User: The target is a GED domain-containing protein from the TACK group, possibly just one domain of it: MAEEAPQATRRGQLEEARRALELALRELEEYRKDRETLRLRDACEKGWLAALLATDVLLAKHGFKKPESYAERRTLLRELEKKVPETAELGLRDRFGARGYYLHILGYHEGSLKDEEVAEELEKVKKYVEDVEKLLET

The starting design is a 66-residue minibinder: SVNENMTPEQRAESDRRTHAFLMGLLEDGKLTSEEIAEKAEERLKNVAVSPRAARVARAFIKMMRQ

Backbone model:
């Protein structure tokens, strides 16, 4: 039986996404102090985690099962567009995909983003989480 | 295919073209993750790319299929 997650549980899970983003920004700040490249990679992965967590909260609100993979998340976001056309208007599926490419592949695995590029990507995660928060309130 | 003998300029161009191609697949909106993976695999078979572009494309394909 697909059921909408309780509001208190959704707020707790969204706070985890915000916390992951906060930790990502802290890692970026530490990178700027000591230039240790692993900090920058860690910042990217935490930013990606924030996007994953926010996505999962939104899907749970609409009764979808907990996704277990990147591919499943993209599939469920596509299905969500049928229920909530605003998610397509906001471009959430494409924005989620792009964050995976930039933060997870280029930033974390390849270590190929500069700190200013990481800062730009984390700002896009912040906006993504904010848009999810607004959708959760409706 | 990987071309390990590219000049620095050829590598930079290969990286740019690979980036544009992969991002274009994500932005299509009509493609499933498996269709995206298949198209990225086809490009790797048919287009010579730098070693870095190949690593990025392989990581991308893996992510699409997870």

How does it sit on the target?

Expert: All structures and effects described here come from a prediction model, so real binding may differ. The binder lays three helices against a mostly helical surface. From helix 1, His19, Leu22 and Met23 gather around the target's Tyr101 and Tyr102. From helix 2, Ser33 meets the target's Ala71 and Arg74. Helix 3 sets Val56, Phe60, Met63 and Met64 along a hydrophobic patch that includes the target's Tyr70, Tyr101, Ile105 and Leu106, while its Arg55 pairs with the target's Glu110.

User: What does Leu31Ile do?

Expert: Its predicted effect is strongly negative against the starting design, which serves as the reference until a mutant improves on it. Leu31 lies in a loop and only grazes the target's Arg74 and Arg78. With isoleucine, the binder cannot be placed reliably. Such light contacts do not explain so large a loss, though branching next to the backbone may disturb the loop.

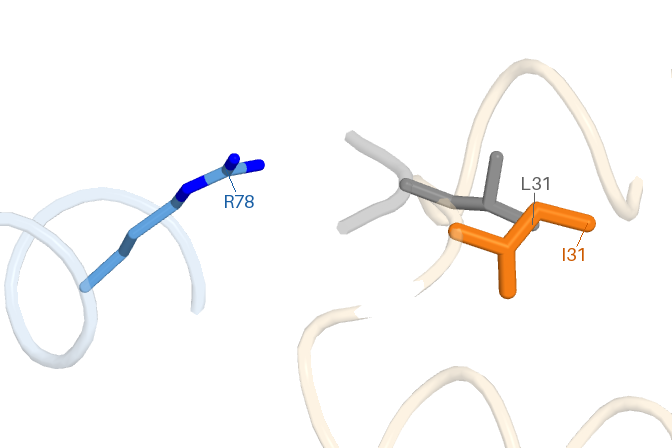
Leu31Ile overlaid on the reference pose near the target's Arg78, with the old side chain gray, the new one orange and target residues blue. These views use one predicted model apiece and draw its polar contacts as dashes; a bond that most other predictions lack is treated as absent in the text.

User: What about Arg55Ile, in helix 3?

Expert: The effect is predicted to be negative. Arginine forms a salt bridge with the target's Glu110, which the shorter, uncharged isoleucine hardly reaches. The binder's Ser33 also loses its hydrogen bond to the target's Arg74.

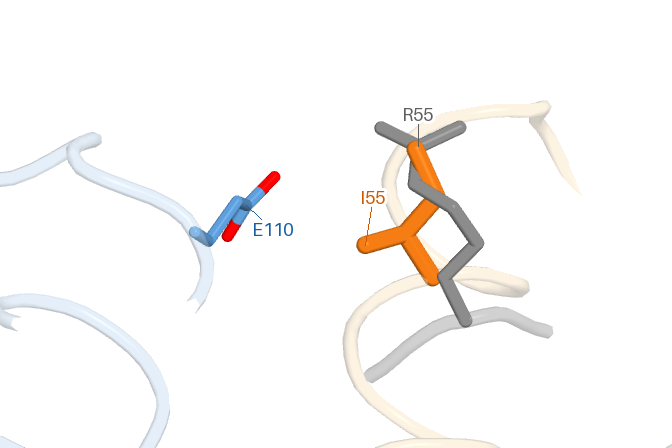
Arg55Ile beside the target's Glu110.

User: And Leu22Val, in helix 1?

Expert: This replacement is about neutral, so it is not kept. Valine rests against the target's Tyr101 as leucine does, suggesting that a smaller aliphatic group suffices. The binder's His19 and Met23 lose some contact with the target's tyrosines, while its Val56 gains contact with the target's Ile105.

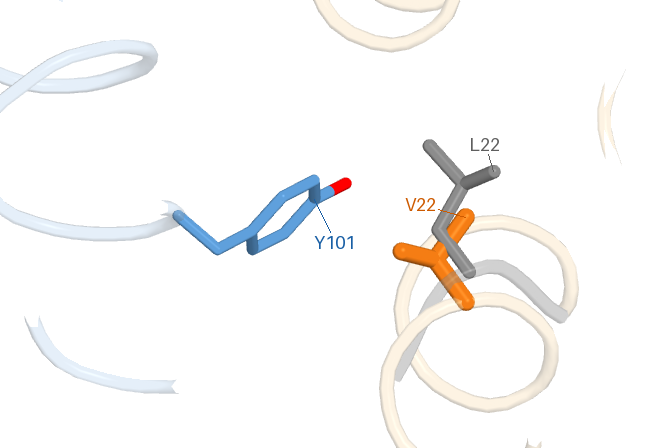
Leu22Val beside the target's Tyr101.

User: How does Glu27Leu fare?

Expert: The prediction is essentially unchanged. Glu27, in helix 1, only brushes the target's Asp94, whereas leucine settles against it. Removing a like charge might help, but a hydrocarbon is a poor partner for a carboxylate, which may be why nothing is gained.

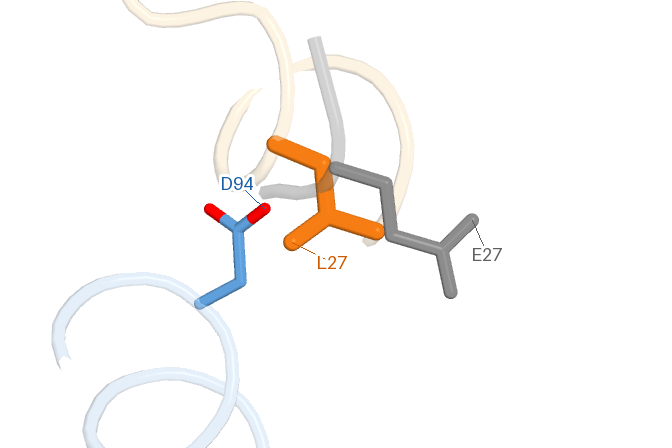
Glu27Leu beside the target's Asp94.

User: What happens with Val56Met?

Expert: It has a negative predicted effect. Val56, in helix 3, nestles among the target's Tyr101, Leu106 and Glu110, and the mutant has no dependable binding arrangement. The longer, more flexible methionine probably fits poorly in a space suited to compact valine.

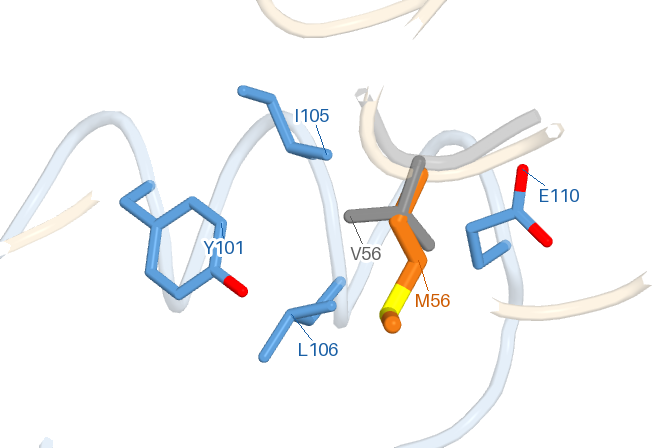
Val56Met among the target's Tyr101, Ile105, Leu106 and Glu110.

User: And His19Leu?

Expert: The predicted effect is negative. His19 lies against the target's Tyr101 and Tyr102 and hydrogen-bonds to both. With leucine, the binder's placement becomes uncertain. Leucine offers bulk but no side-chain hydrogen bonding, so the polar ring may help position helix 1.

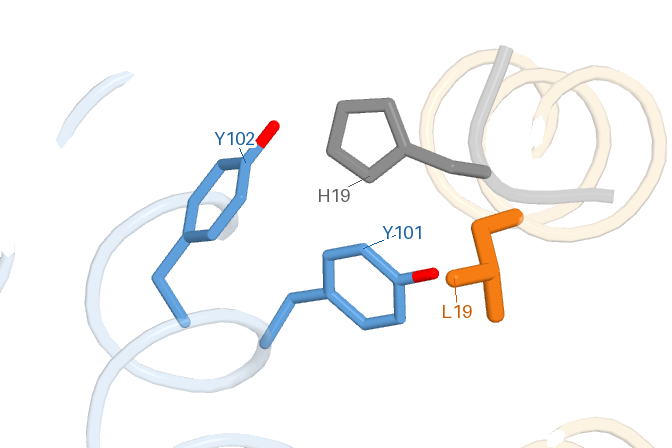
His19Leu beside the target's Tyr101 and Tyr102.

User: What does Leu22Tyr do?

Expert: Here the prediction is strongly negative. Leucine sits against the target's Tyr101, but with tyrosine no trustworthy pose emerges. Since valine is tolerated, the large ring and its hydroxyl may be more than this spot can accommodate.

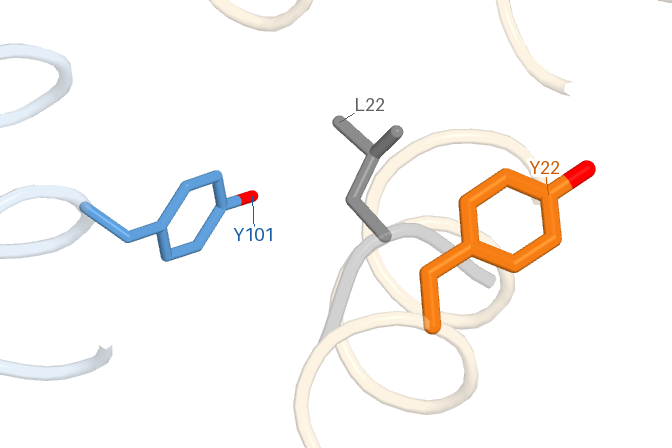
Leu22Tyr overlaid on the reference pose beside the target's Tyr101.

User: How about Ile36Asp, in helix 2?

Expert: It comes out roughly neutral. Isoleucine only skims the target's Arg74, and aspartate makes no lasting contact. The binder shifts, however, bringing its Asp15 to the target's Tyr101 and Leu106. Its His19 loses both hydrogen bonds to the tyrosines and meets the target's Ala98, and its Leu22 leaves Tyr101. These gains and losses may cancel.

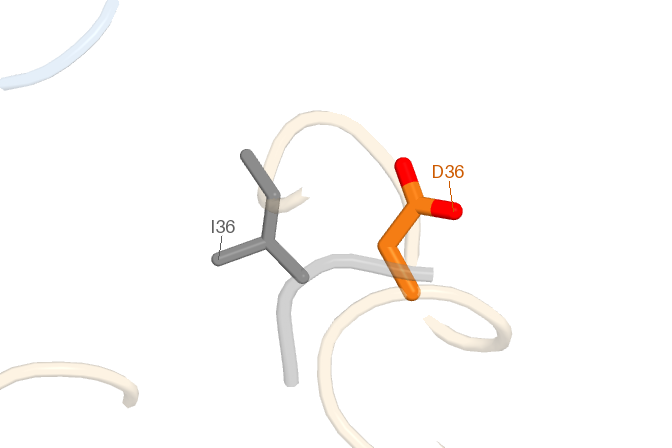
Ile36Asp with the earlier binder overlaid on the new pose and no target residue near enough to draw.

User: And Met23Gln?

Expert: Little change is predicted. Glutamine lies against the target's Tyr101 and Tyr102 just as methionine does. The two are similar in length, so reach may matter more here than hydrophobicity.

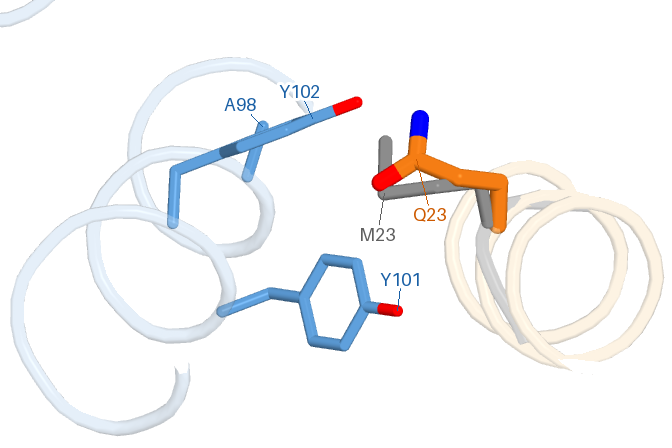
Met23Gln near the target's Ala98, Tyr101 and Tyr102.

User: What comes of Ala57Ile?

Expert: The predicted effect is neutral, and the starting design remains the reference. Neither side chain at this helix 3 position keeps contact with the target, so the added bulk apparently contributes nothing to the interface.

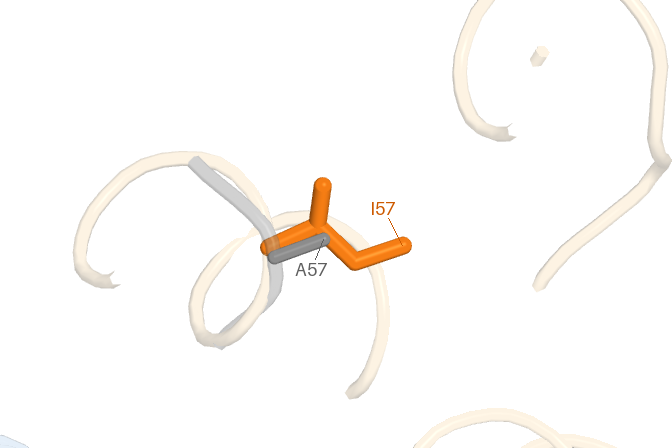
Ala57Ile, with no target residue near enough to draw.

User: What about Ser33Asn?

Expert: Its predicted effect is strongly positive, and this mutant becomes the reference. Serine touches the target's Ala71 and hydrogen-bonds to Arg74. Asparagine keeps the bond to Arg74 and adds others to the target's Thr75 and the backbone of Ala71. Its amide reaches farther and has separate donor and acceptor groups, which probably anchors helix 2 better.

Elsewhere, the binder's His19, Leu26 and Val56 gain contact with the target's Leu106, Arg74 and Ile105, respectively. His19 lets go of the target's Tyr102, and the binder's Phe60 leaves Ile105.

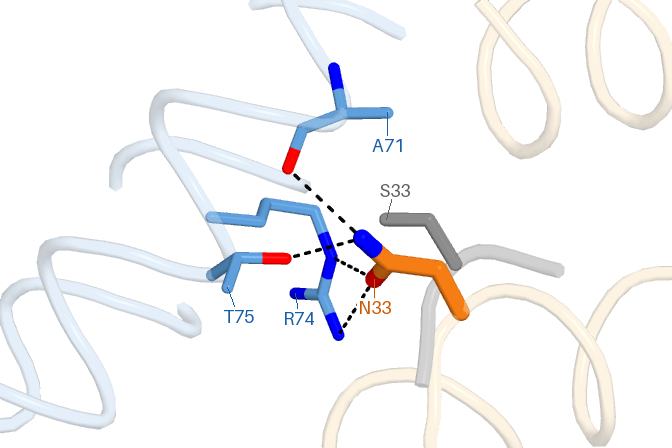
Ser33Asn beside the target's Ala71, Arg74 and Thr75.

User: With Asn33 in place, what does Ala59Leu do?

Expert: The effect is predicted to be positive, so the reference now carries both Asn33 and Leu59. Alanine, in helix 3, touches only the target's Ile105, while leucine extends to His109 as well. The binder's Phe60 also regains contact with Ile105. The larger nonpolar side chain seems to cover this part of the patch more fully.

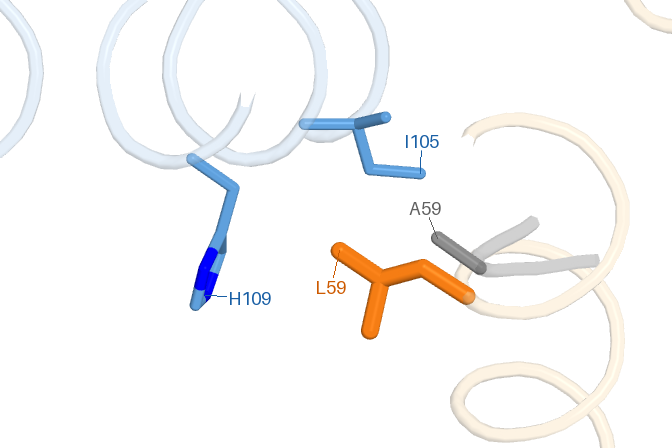
Ala59Leu beside the target's Ile105 and His109.

User: How does Met63His compare with that reference?

Expert: The prediction is negative. Both side chains lie against the target's Tyr70, His104 and Ile105, and histidine adds a hydrogen bond to His104. However, the binder's Val56 loses the target's Ile105, and its Met64 loses the target's Arg74. Flexible, nonpolar methionine may fit better than a rigid polar ring, even one offering an extra bond.

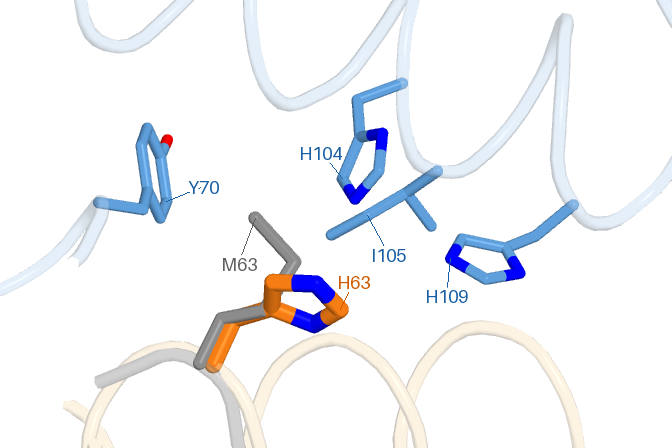
Met63His among the target's Tyr70, His104, Ile105 and His109.

User: And Phe60Glu?

Expert: A negative effect is expected. Phenylalanine spans the target's Tyr101 and Ile105, whereas glutamate keeps only Ile105 and puts a charge on a nonpolar surface, which is probably costly. Other contacts rearrange too: the binder's Leu26 moves from the target's Arg74 to Tyr101, and the backbone hydrogen bond between the binder's Gln66 and the target's Ser69 disappears.

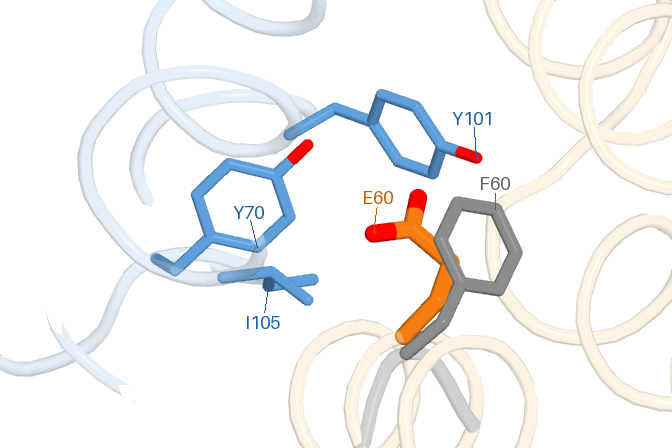
Phe60Glu near the target's Tyr70, Tyr101 and Ile105.

User: What happens with Arg55Tyr?

Expert: This replacement is strongly negative in the prediction. Arginine lies along the target's Glu110 and forms a salt bridge with it, while tyrosine merely grazes the target's His109. The binder's Arg52 gains packing against Glu110, and its Met64 loses the target's Arg74. Together with the isoleucine mutant, this suggests that position 55 needs a long, positively charged side chain.

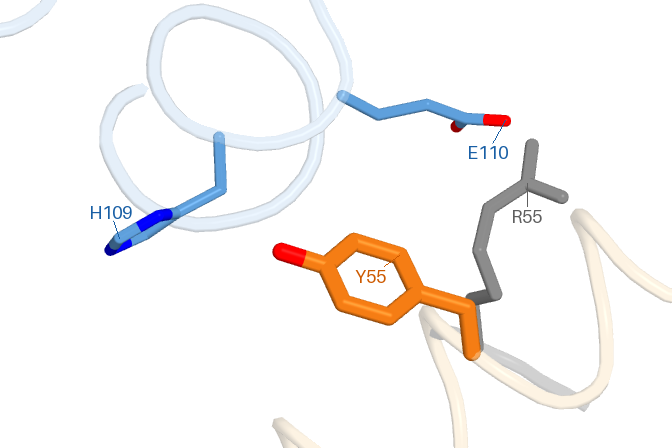
Arg55Tyr beside the target's His109 and Glu110.

User: How about Leu22Pro?

Expert: It has a large negative predicted effect. Proline still touches the target's Tyr101, as leucine does, so the contacts do not account for it. Proline lacks the backbone hydrogen needed for helical bonding and probably destabilizes helix 1.

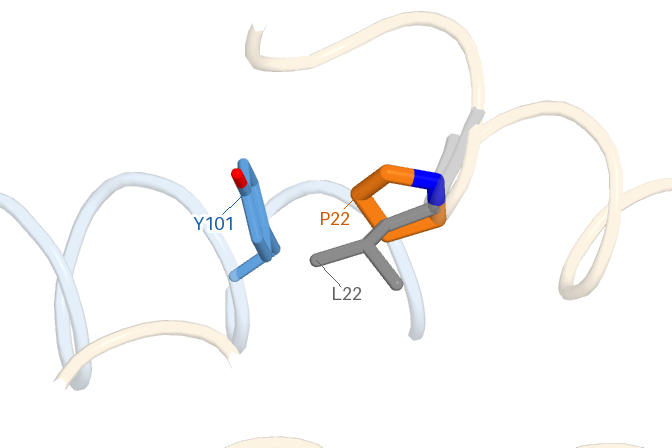
Leu22Pro beside the target's Tyr101.

User: What does Arg52Lys do?

Expert: The predicted effect is negative. In the reference, Arg52 of helix 3 forms a salt bridge with the target's Glu110. Lysine instead hydrogen-bonds to the target's Ser112, in a loop, and the binder's Met64 loses the target's Arg74. The charge is preserved, so arginine's reach and broad guanidinium group may be what matters.

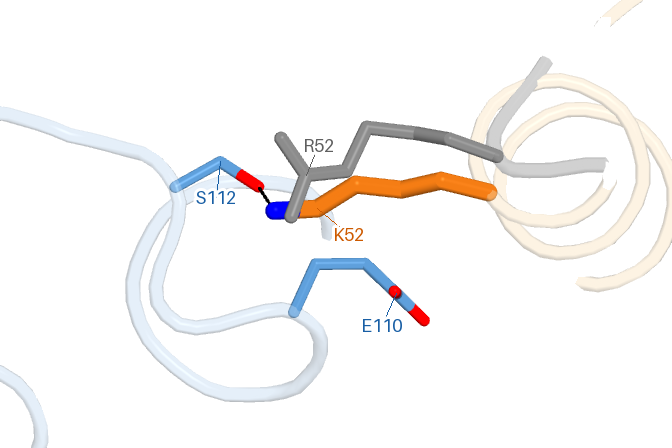
Arg52Lys near the target's Glu110 and Ser112.

User: And Val56Met, now on this reference?

Expert: The prediction is strongly negative. Valine contacts the target's Tyr101, Ile105, Leu106 and Glu110, and methionine keeps all but Tyr101. Its poor showing in both backgrounds supports the inference that this site prefers a compact side chain.

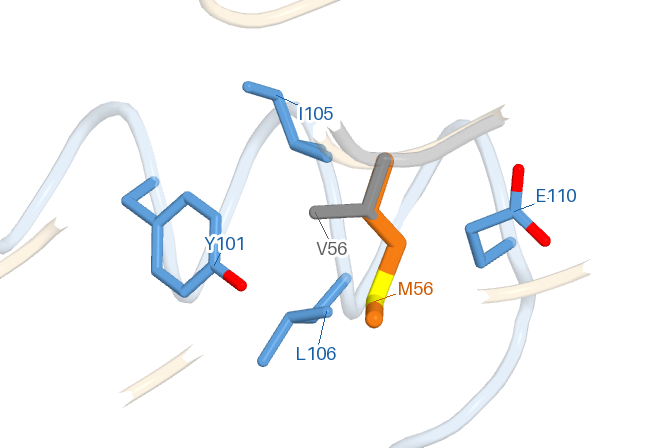
Val56Met among the target's Tyr101, Ile105, Leu106 and Glu110.

User: Which design is best overall?

Expert: The one carrying Ser33Asn and Ala59Leu. Their combined predicted effect relative to the start is strongly positive, and the interface is modelled with confidence. Its sequence is: SVNENMTPEQRAESDRRTHAFLMGLLEDGKLTNEEIAEKAEERLKNVAVSPRAARVARLFIKMMRQ

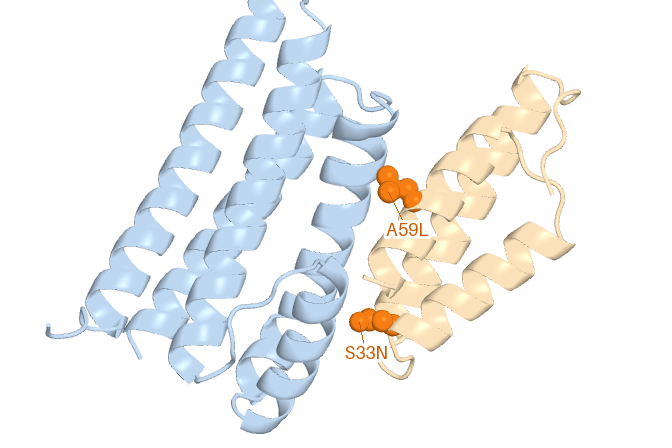
The final complex, with the target pale blue, the binder pale orange and the binder's Asn33 and Leu59 side chains as orange spheres.

User: What does this target want from a binder?

Expert: The predictions favor a nonpolar center with polar anchors on either side. On the binder's helix 3, compact Val56, larger Leu59, aromatic Phe60 and flexible Met63 cover the surface around the target's Tyr101 and Ile105. On one side, the binder's Asn33 hydrogen-bonds to the target's Ala71, Arg74 and Thr75. On the other, binder arginines at 52 and 55 pair with the target's Glu110. Helix 1 meets the target's Tyr101 with histidine at 19 and a modest aliphatic residue at 22, and the following loop does better with leucine than isoleucine at 31. Binder positions 23, 27, 36 and 57 each tolerate the one replacement tried, without benefit.

The predictions disfavor leucine at 19, tyrosine or proline at 22, lysine at 52, loss of the charge at 55, methionine at 56, glutamate at 60 and histidine at 63.